# Shaping a minibinder for a Bacillales DUF2262 protein

The target, from a DUF2262 domain-containing protein: MINFEDILHKRLVLSRPLSKNEAEKLNLTNTYFGDEEENSLPKQWFCSIDIEDWKDVEIFVQGNMEKPNEKFIEMAGKILDNFQQHLSRALKYLKEFFPTQEVENYDLSAISFGKLINFDDYLFKGFTIAFIYGDYPYAFQFKVKFKENGWPIGFEGGPL

The starting 64-residue minibinder: GFRVRTSNPGLDPEVMREFEELFREIYDALRGGDERAFKRVREKVMDLQEEHGVRAWEHLWKEN

The site combines a target helix bearing Phe97, strands bearing Phe140, Phe155 and Pro159, and loops bearing Phe98, Phe119 and Tyr138. The binder meets this largely aromatic surface with two helices and two strands. All structures and binding effects here come from computation, not experiment. Below, residues are the binder's unless assigned to the target.

## 1. p.Asn8Asp

What does a negative charge from p.Asn8Asp do in a loop? Predicted binding is sharply reduced. The variant cannot be placed reliably, yet Asn8 has no steady target contact, so contacts leave the loss unexplained.

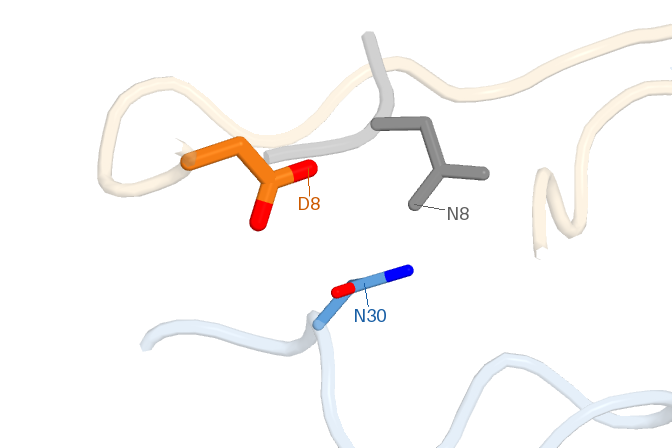
p.Asn8Asp on the earlier pose, with the old side chain gray, the new orange and target Asn30 blue. The close-ups each come from a single predicted structure, whose polar contacts are dashed; the description keeps to bonds found in a majority of the models.

## 2. p.Arg3Lys

Does exchanging positive residues through p.Arg3Lys matter? It is predicted to be tolerated, without displacing the starting design. In the first strand, Arg3 rests against target Phe119, whereas lysine only grazes it, suggesting this packing contributes little.

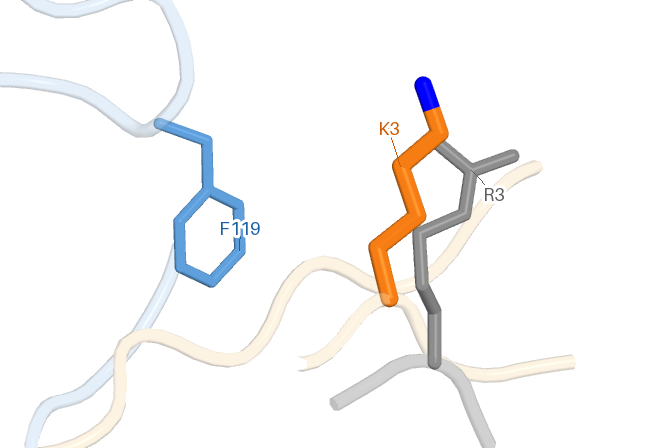
p.Arg3Lys beside target Phe119.

## 3. p.Glu58Asp

What if p.Glu58Asp shortens an acid in the second strand? The modelled interaction gets much weaker. Glu58 only brushes target Ile117 and Glu156, and the variant's placement is uncertain. Aspartate's low preference for strands may contribute.

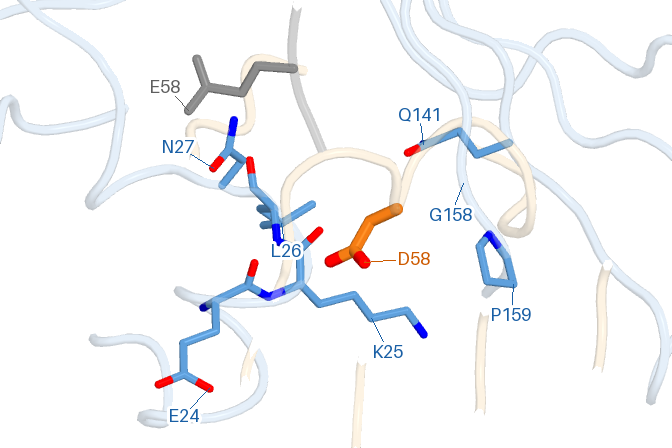
p.Glu58Asp on the earlier pose, near target Lys25, Gln141 and Pro159.

## 4. p.Arg5Pro and p.Glu63Lys

How do p.Arg5Pro and p.Glu63Lys fare together? They bring a large predicted loss, with no dependable pose. Arg5 lies against target Phe119 and hydrogen-bonds to its backbone, while loop residue Glu63 has no lasting contact. Proline could disrupt the first strand, but neither mutation is isolated.

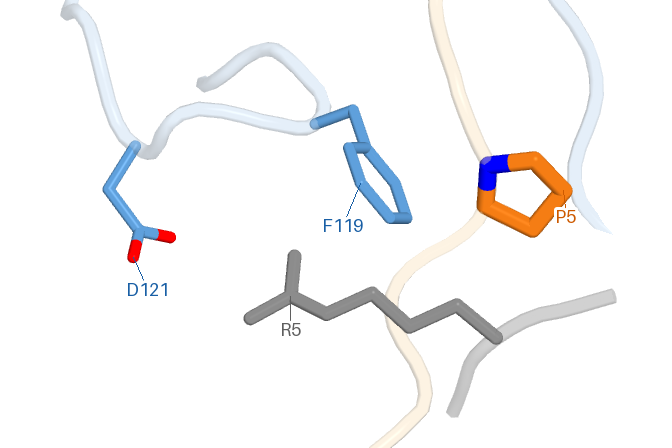
p.Arg5Pro on the earlier pose, with target Phe119 and Asp121.

## 5. p.Met46Arg

How does the second helix respond to p.Met46Arg? This variant is predicted to bind more weakly, and its pose is uncertain. Met46 sits against target Pro159, whose nonpolar ring probably suits a hydrophobic neighbor better than a charged one.

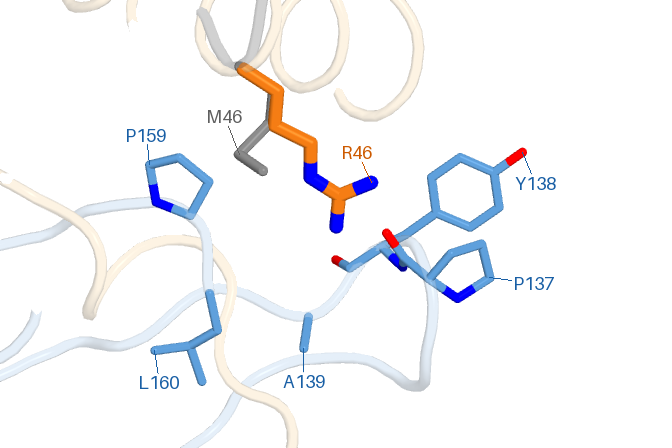
p.Met46Arg on the earlier pose, near target Tyr138 and Pro159.

## 6. p.Gly32Asp and p.Leu60Val

What follows from pairing p.Gly32Asp with p.Leu60Val? Predicted binding is improved, and both enter the current lead. Position 32, in the first helix, skims target Thr100 either way. Leu60 contacts target Phe155, Glu156 and Gly157; Val60 meets target Phe97 and Phe155, forming a backbone hydrogen bond with the latter. Nearby Trp57 also gains contacts. Better strand pairing is plausible, though the credit cannot be divided.

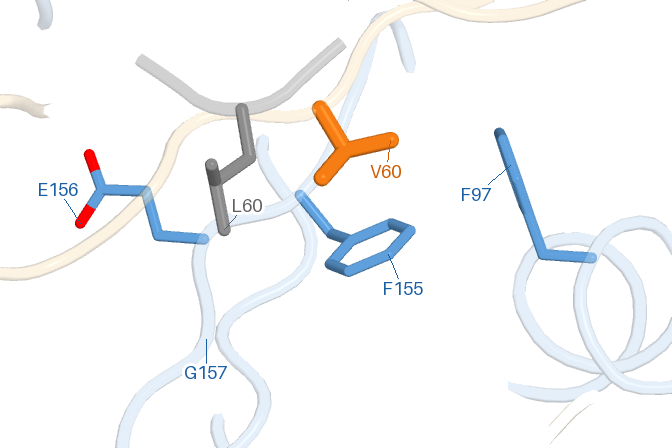
p.Leu60Val among target Phe97, Phe155, Glu156 and Gly157.

## 7. p.Lys39Glu and p.Val60Ile

And if p.Lys39Glu accompanies p.Val60Ile? The pair is predicted to be damaging. Position 39, in the second helix, loses contact with target Tyr138, and Ile60 lacks valine's backbone bond to target Phe155. Isoleucine branches like valine, so its extra bulk may matter, as may the charge reversal at 39.

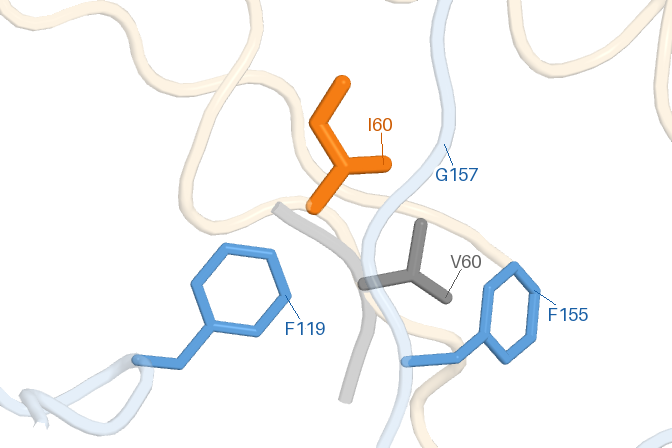
p.Val60Ile near target Phe119, Phe155 and Gly157, with the old binder laid onto the new pose.

## 8. p.Phe23Asn

What happens when p.Phe23Asn makes the first helix more polar? The modelled interaction gets weaker. Phe23 covers target Phe140, Gly158 and Pro159, while asparagine keeps no steady contact, probably being too small and polar for this patch.

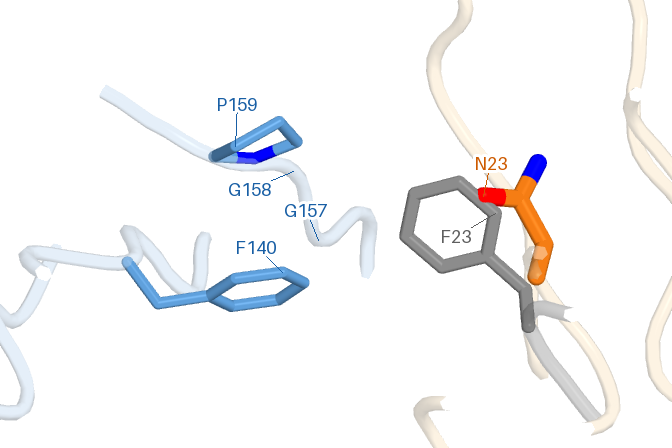
p.Phe23Asn facing target Phe140, Gly158 and Pro159.

## 9. p.Tyr27Val and p.Met46Val

What about two valines, p.Tyr27Val and p.Met46Val? Predicted binding is essentially unchanged, and neither is kept. In the first helix, Val27 retains target Phe98 but loses target Phe140 and Phe155. Val46 still touches target Pro159. Phe23 now reaches target Phe155, which may compensate.

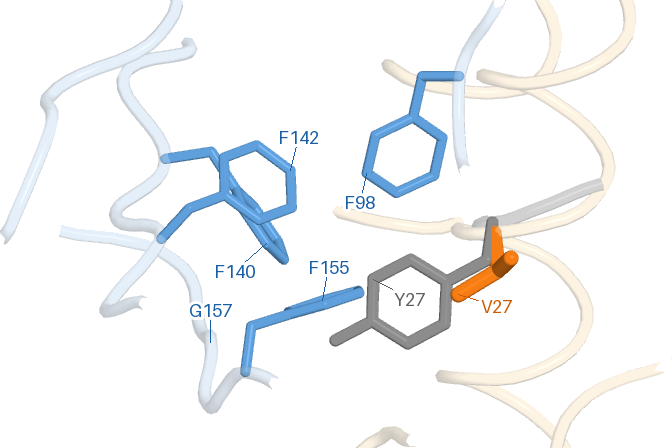
p.Tyr27Val with target Phe98, Phe140 and Phe155.

## 10. p.Leu30His and p.Gly33Leu

How do p.Leu30His and p.Gly33Leu affect the end of the first helix? Predicted binding falls steeply, leaving no reliable pose. Leu30 nestles among target Phe98, Tyr133 and Phe142, and both original residues hydrogen-bond through their backbones to target Thr100. Histidine may be too polar, or the loop may need glycine's flexibility.

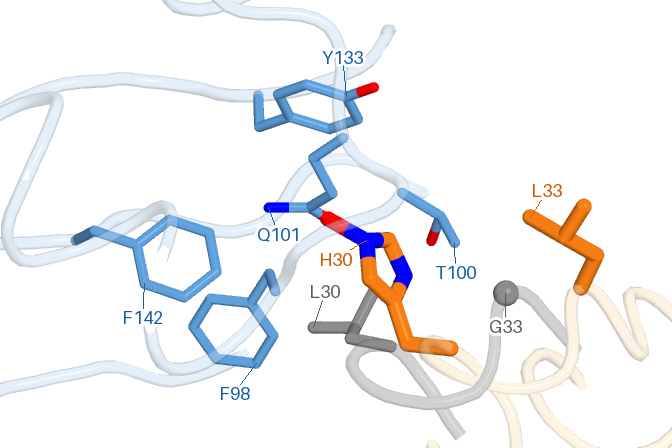
p.Leu30His and p.Gly33Leu near target Phe98, Thr100, Tyr133 and Phe142.

## 11. p.Arg5Asn and p.Arg31Gly

What comes of replacing two arginines through p.Arg5Asn and p.Arg31Gly? The result is a predicted loss. Asn5 touches target Phe119 but lacks arginine's hydrogen bond there and its salt bridge to target Asp121. Gly31 preserves the backbone bond to target Thr100, though it could loosen the helix. Either mutation may be responsible.

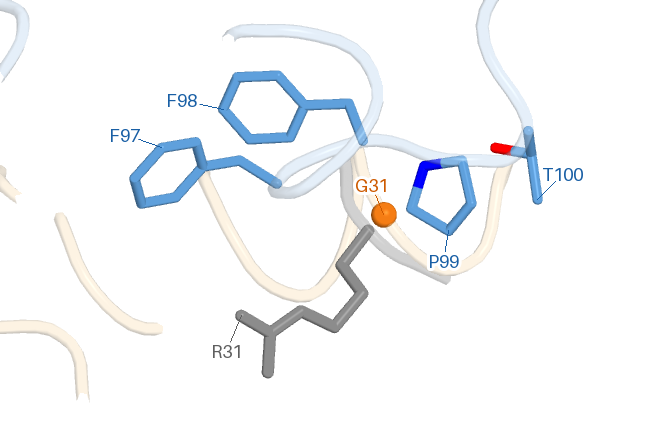
p.Arg31Gly beside target Phe97 and Thr100.

## 12. p.Tyr27Phe and p.Trp57Gln

Do p.Tyr27Phe and p.Trp57Gln shift the balance? They are predicted to be tolerated, and the current lead stands. Phe27 keeps tyrosine's aromatic partners, suggesting the hydroxyl is dispensable. In the second strand, Trp57 spreads over target residues including Gln141, Lys143 and Gly157, which glutamine merely brushes. That broad contact apparently offers little net benefit.

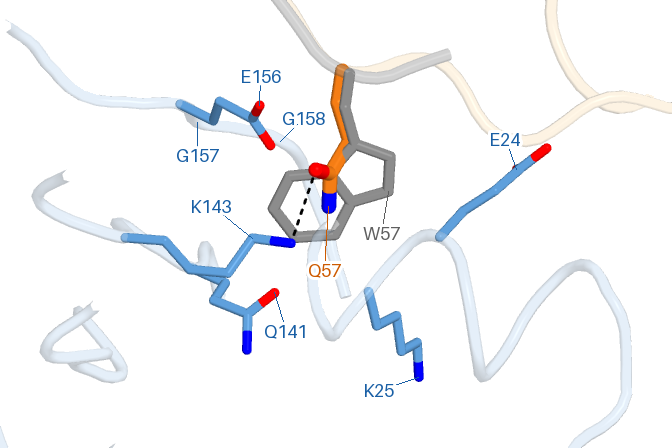
p.Trp57Gln with target Gln141, Lys143 and Gly157.

## 13. p.Phe2Lys and p.Asp32Thr

Where do p.Phe2Lys and p.Asp32Thr take the design? It is predicted to bind far more weakly, with no trustworthy placement. Phe2, in the first strand, leans on target Phe97, whereas Asp32 hardly reaches target Thr100. Losing the aromatic ring is a plausible cause, though untested alone.

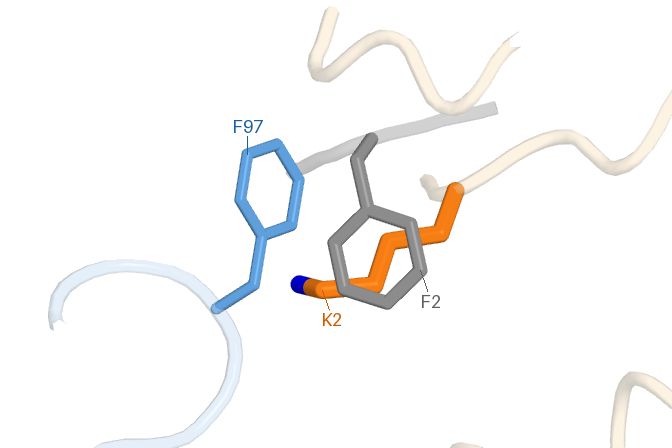
p.Phe2Lys beside target Phe97.

## 14. p.Trp57Thr

What does p.Trp57Thr do alone? It yields a large predicted gain and becomes the current lead. Of tryptophan's partners, threonine keeps only target Gly157. Elsewhere, Arg3 gains bonds to target Phe119 and Asp121, and Glu43 meets target Tyr138, while Phe2 leaves target Phe97. Since the glutamine variant shows no gain, removing the ring seems insufficient; a small, branched residue may seat the strand better.

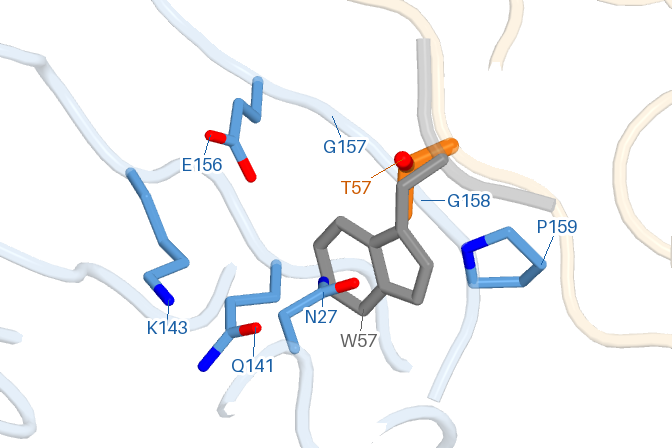
p.Trp57Thr among target Asn27, Gln141, Lys143 and Gly157.

## 15. p.Glu58Met

How does removing a charge with p.Glu58Met play out? The modelled interaction gets stronger, and the mutation is kept. Methionine preserves glutamate's backbone hydrogen bond to target Gly157 and adds packing against that residue and target Phe140. Considered alongside aspartate's result, this suggests a preference for a long, nonpolar side chain.

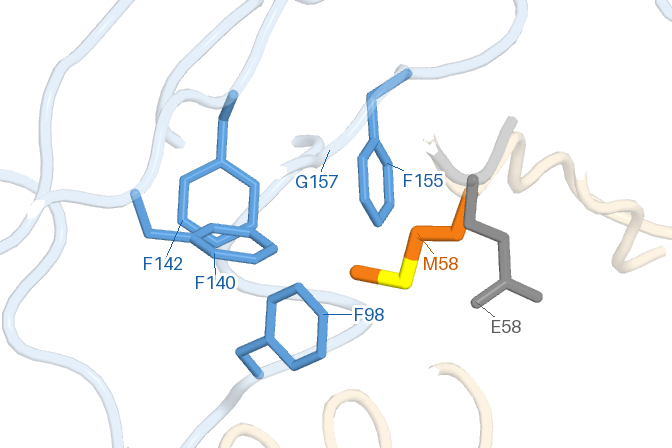
p.Glu58Met with target Phe140, Phe155 and Gly157.

## 16. p.Glu35Leu

What if p.Glu35Leu removes an acid from the second helix? Predicted binding stays about level, so the current lead remains. Glu35 hydrogen-bonds to target Tyr133, while leucine finds no steady partner. That bond appears to add little.

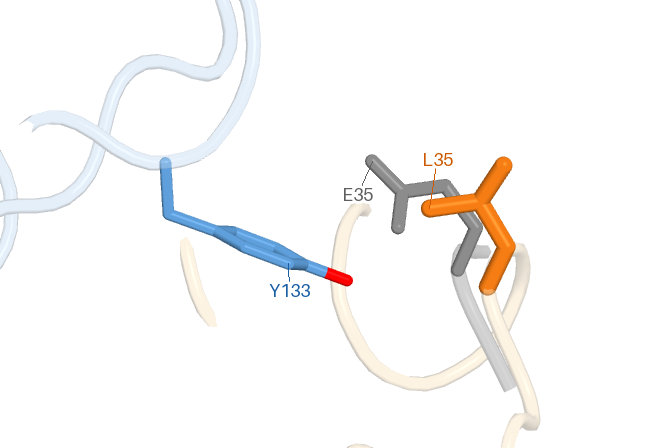
p.Glu35Leu beside target Tyr133.

## What the target wants

The best design carries p.Gly32Asp, p.Trp57Thr, p.Glu58Met and p.Leu60Val, and is predicted to bind far more tightly than the start, with a confidently modelled interface.

Its sequence: GFRVRTSNPGLDPEVMREFEELFREIYDALRDGDERAFKRVREKVMDLQEEHGVRATMHVWKEN

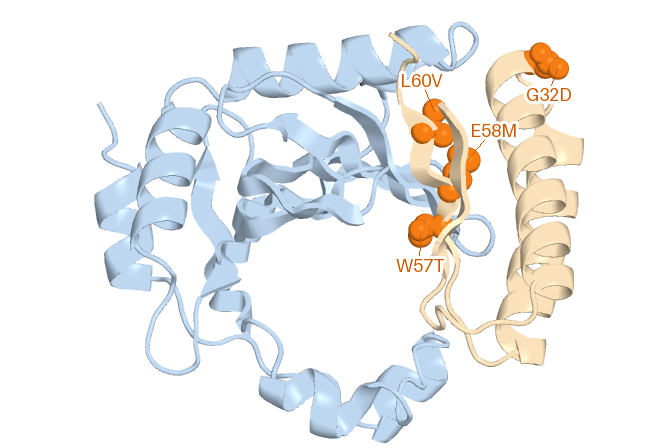
The final complex, with the target pale blue, the binder pale orange and side chains changed from the start as orange spheres.

The predictions favor a binder strand whose backbone pairs with target Phe155 and Gly157, carrying small, branched threonine at 57 and long, nonpolar methionine at 58. Compact valine at 60 also appears favorable, though that evidence comes from paired mutations.

Around this strand, they favor hydrophobic helix faces: Phe23 and a nonpolar residue at 46 against target Pro159, and probably Leu30 among the target's aromatic rings. Arg5 supplies a salt bridge to target Asp121, while Arg42, never varied, hydrogen-bonds to the target's backbone. Positions 27 and 35 appear more forgiving.

The predictions argue against aspartate at 8 or 58, asparagine at 23 and arginine at 46. Less directly, they caution against lysine at 2, proline at 5 and disturbing Leu30 and Gly33 together.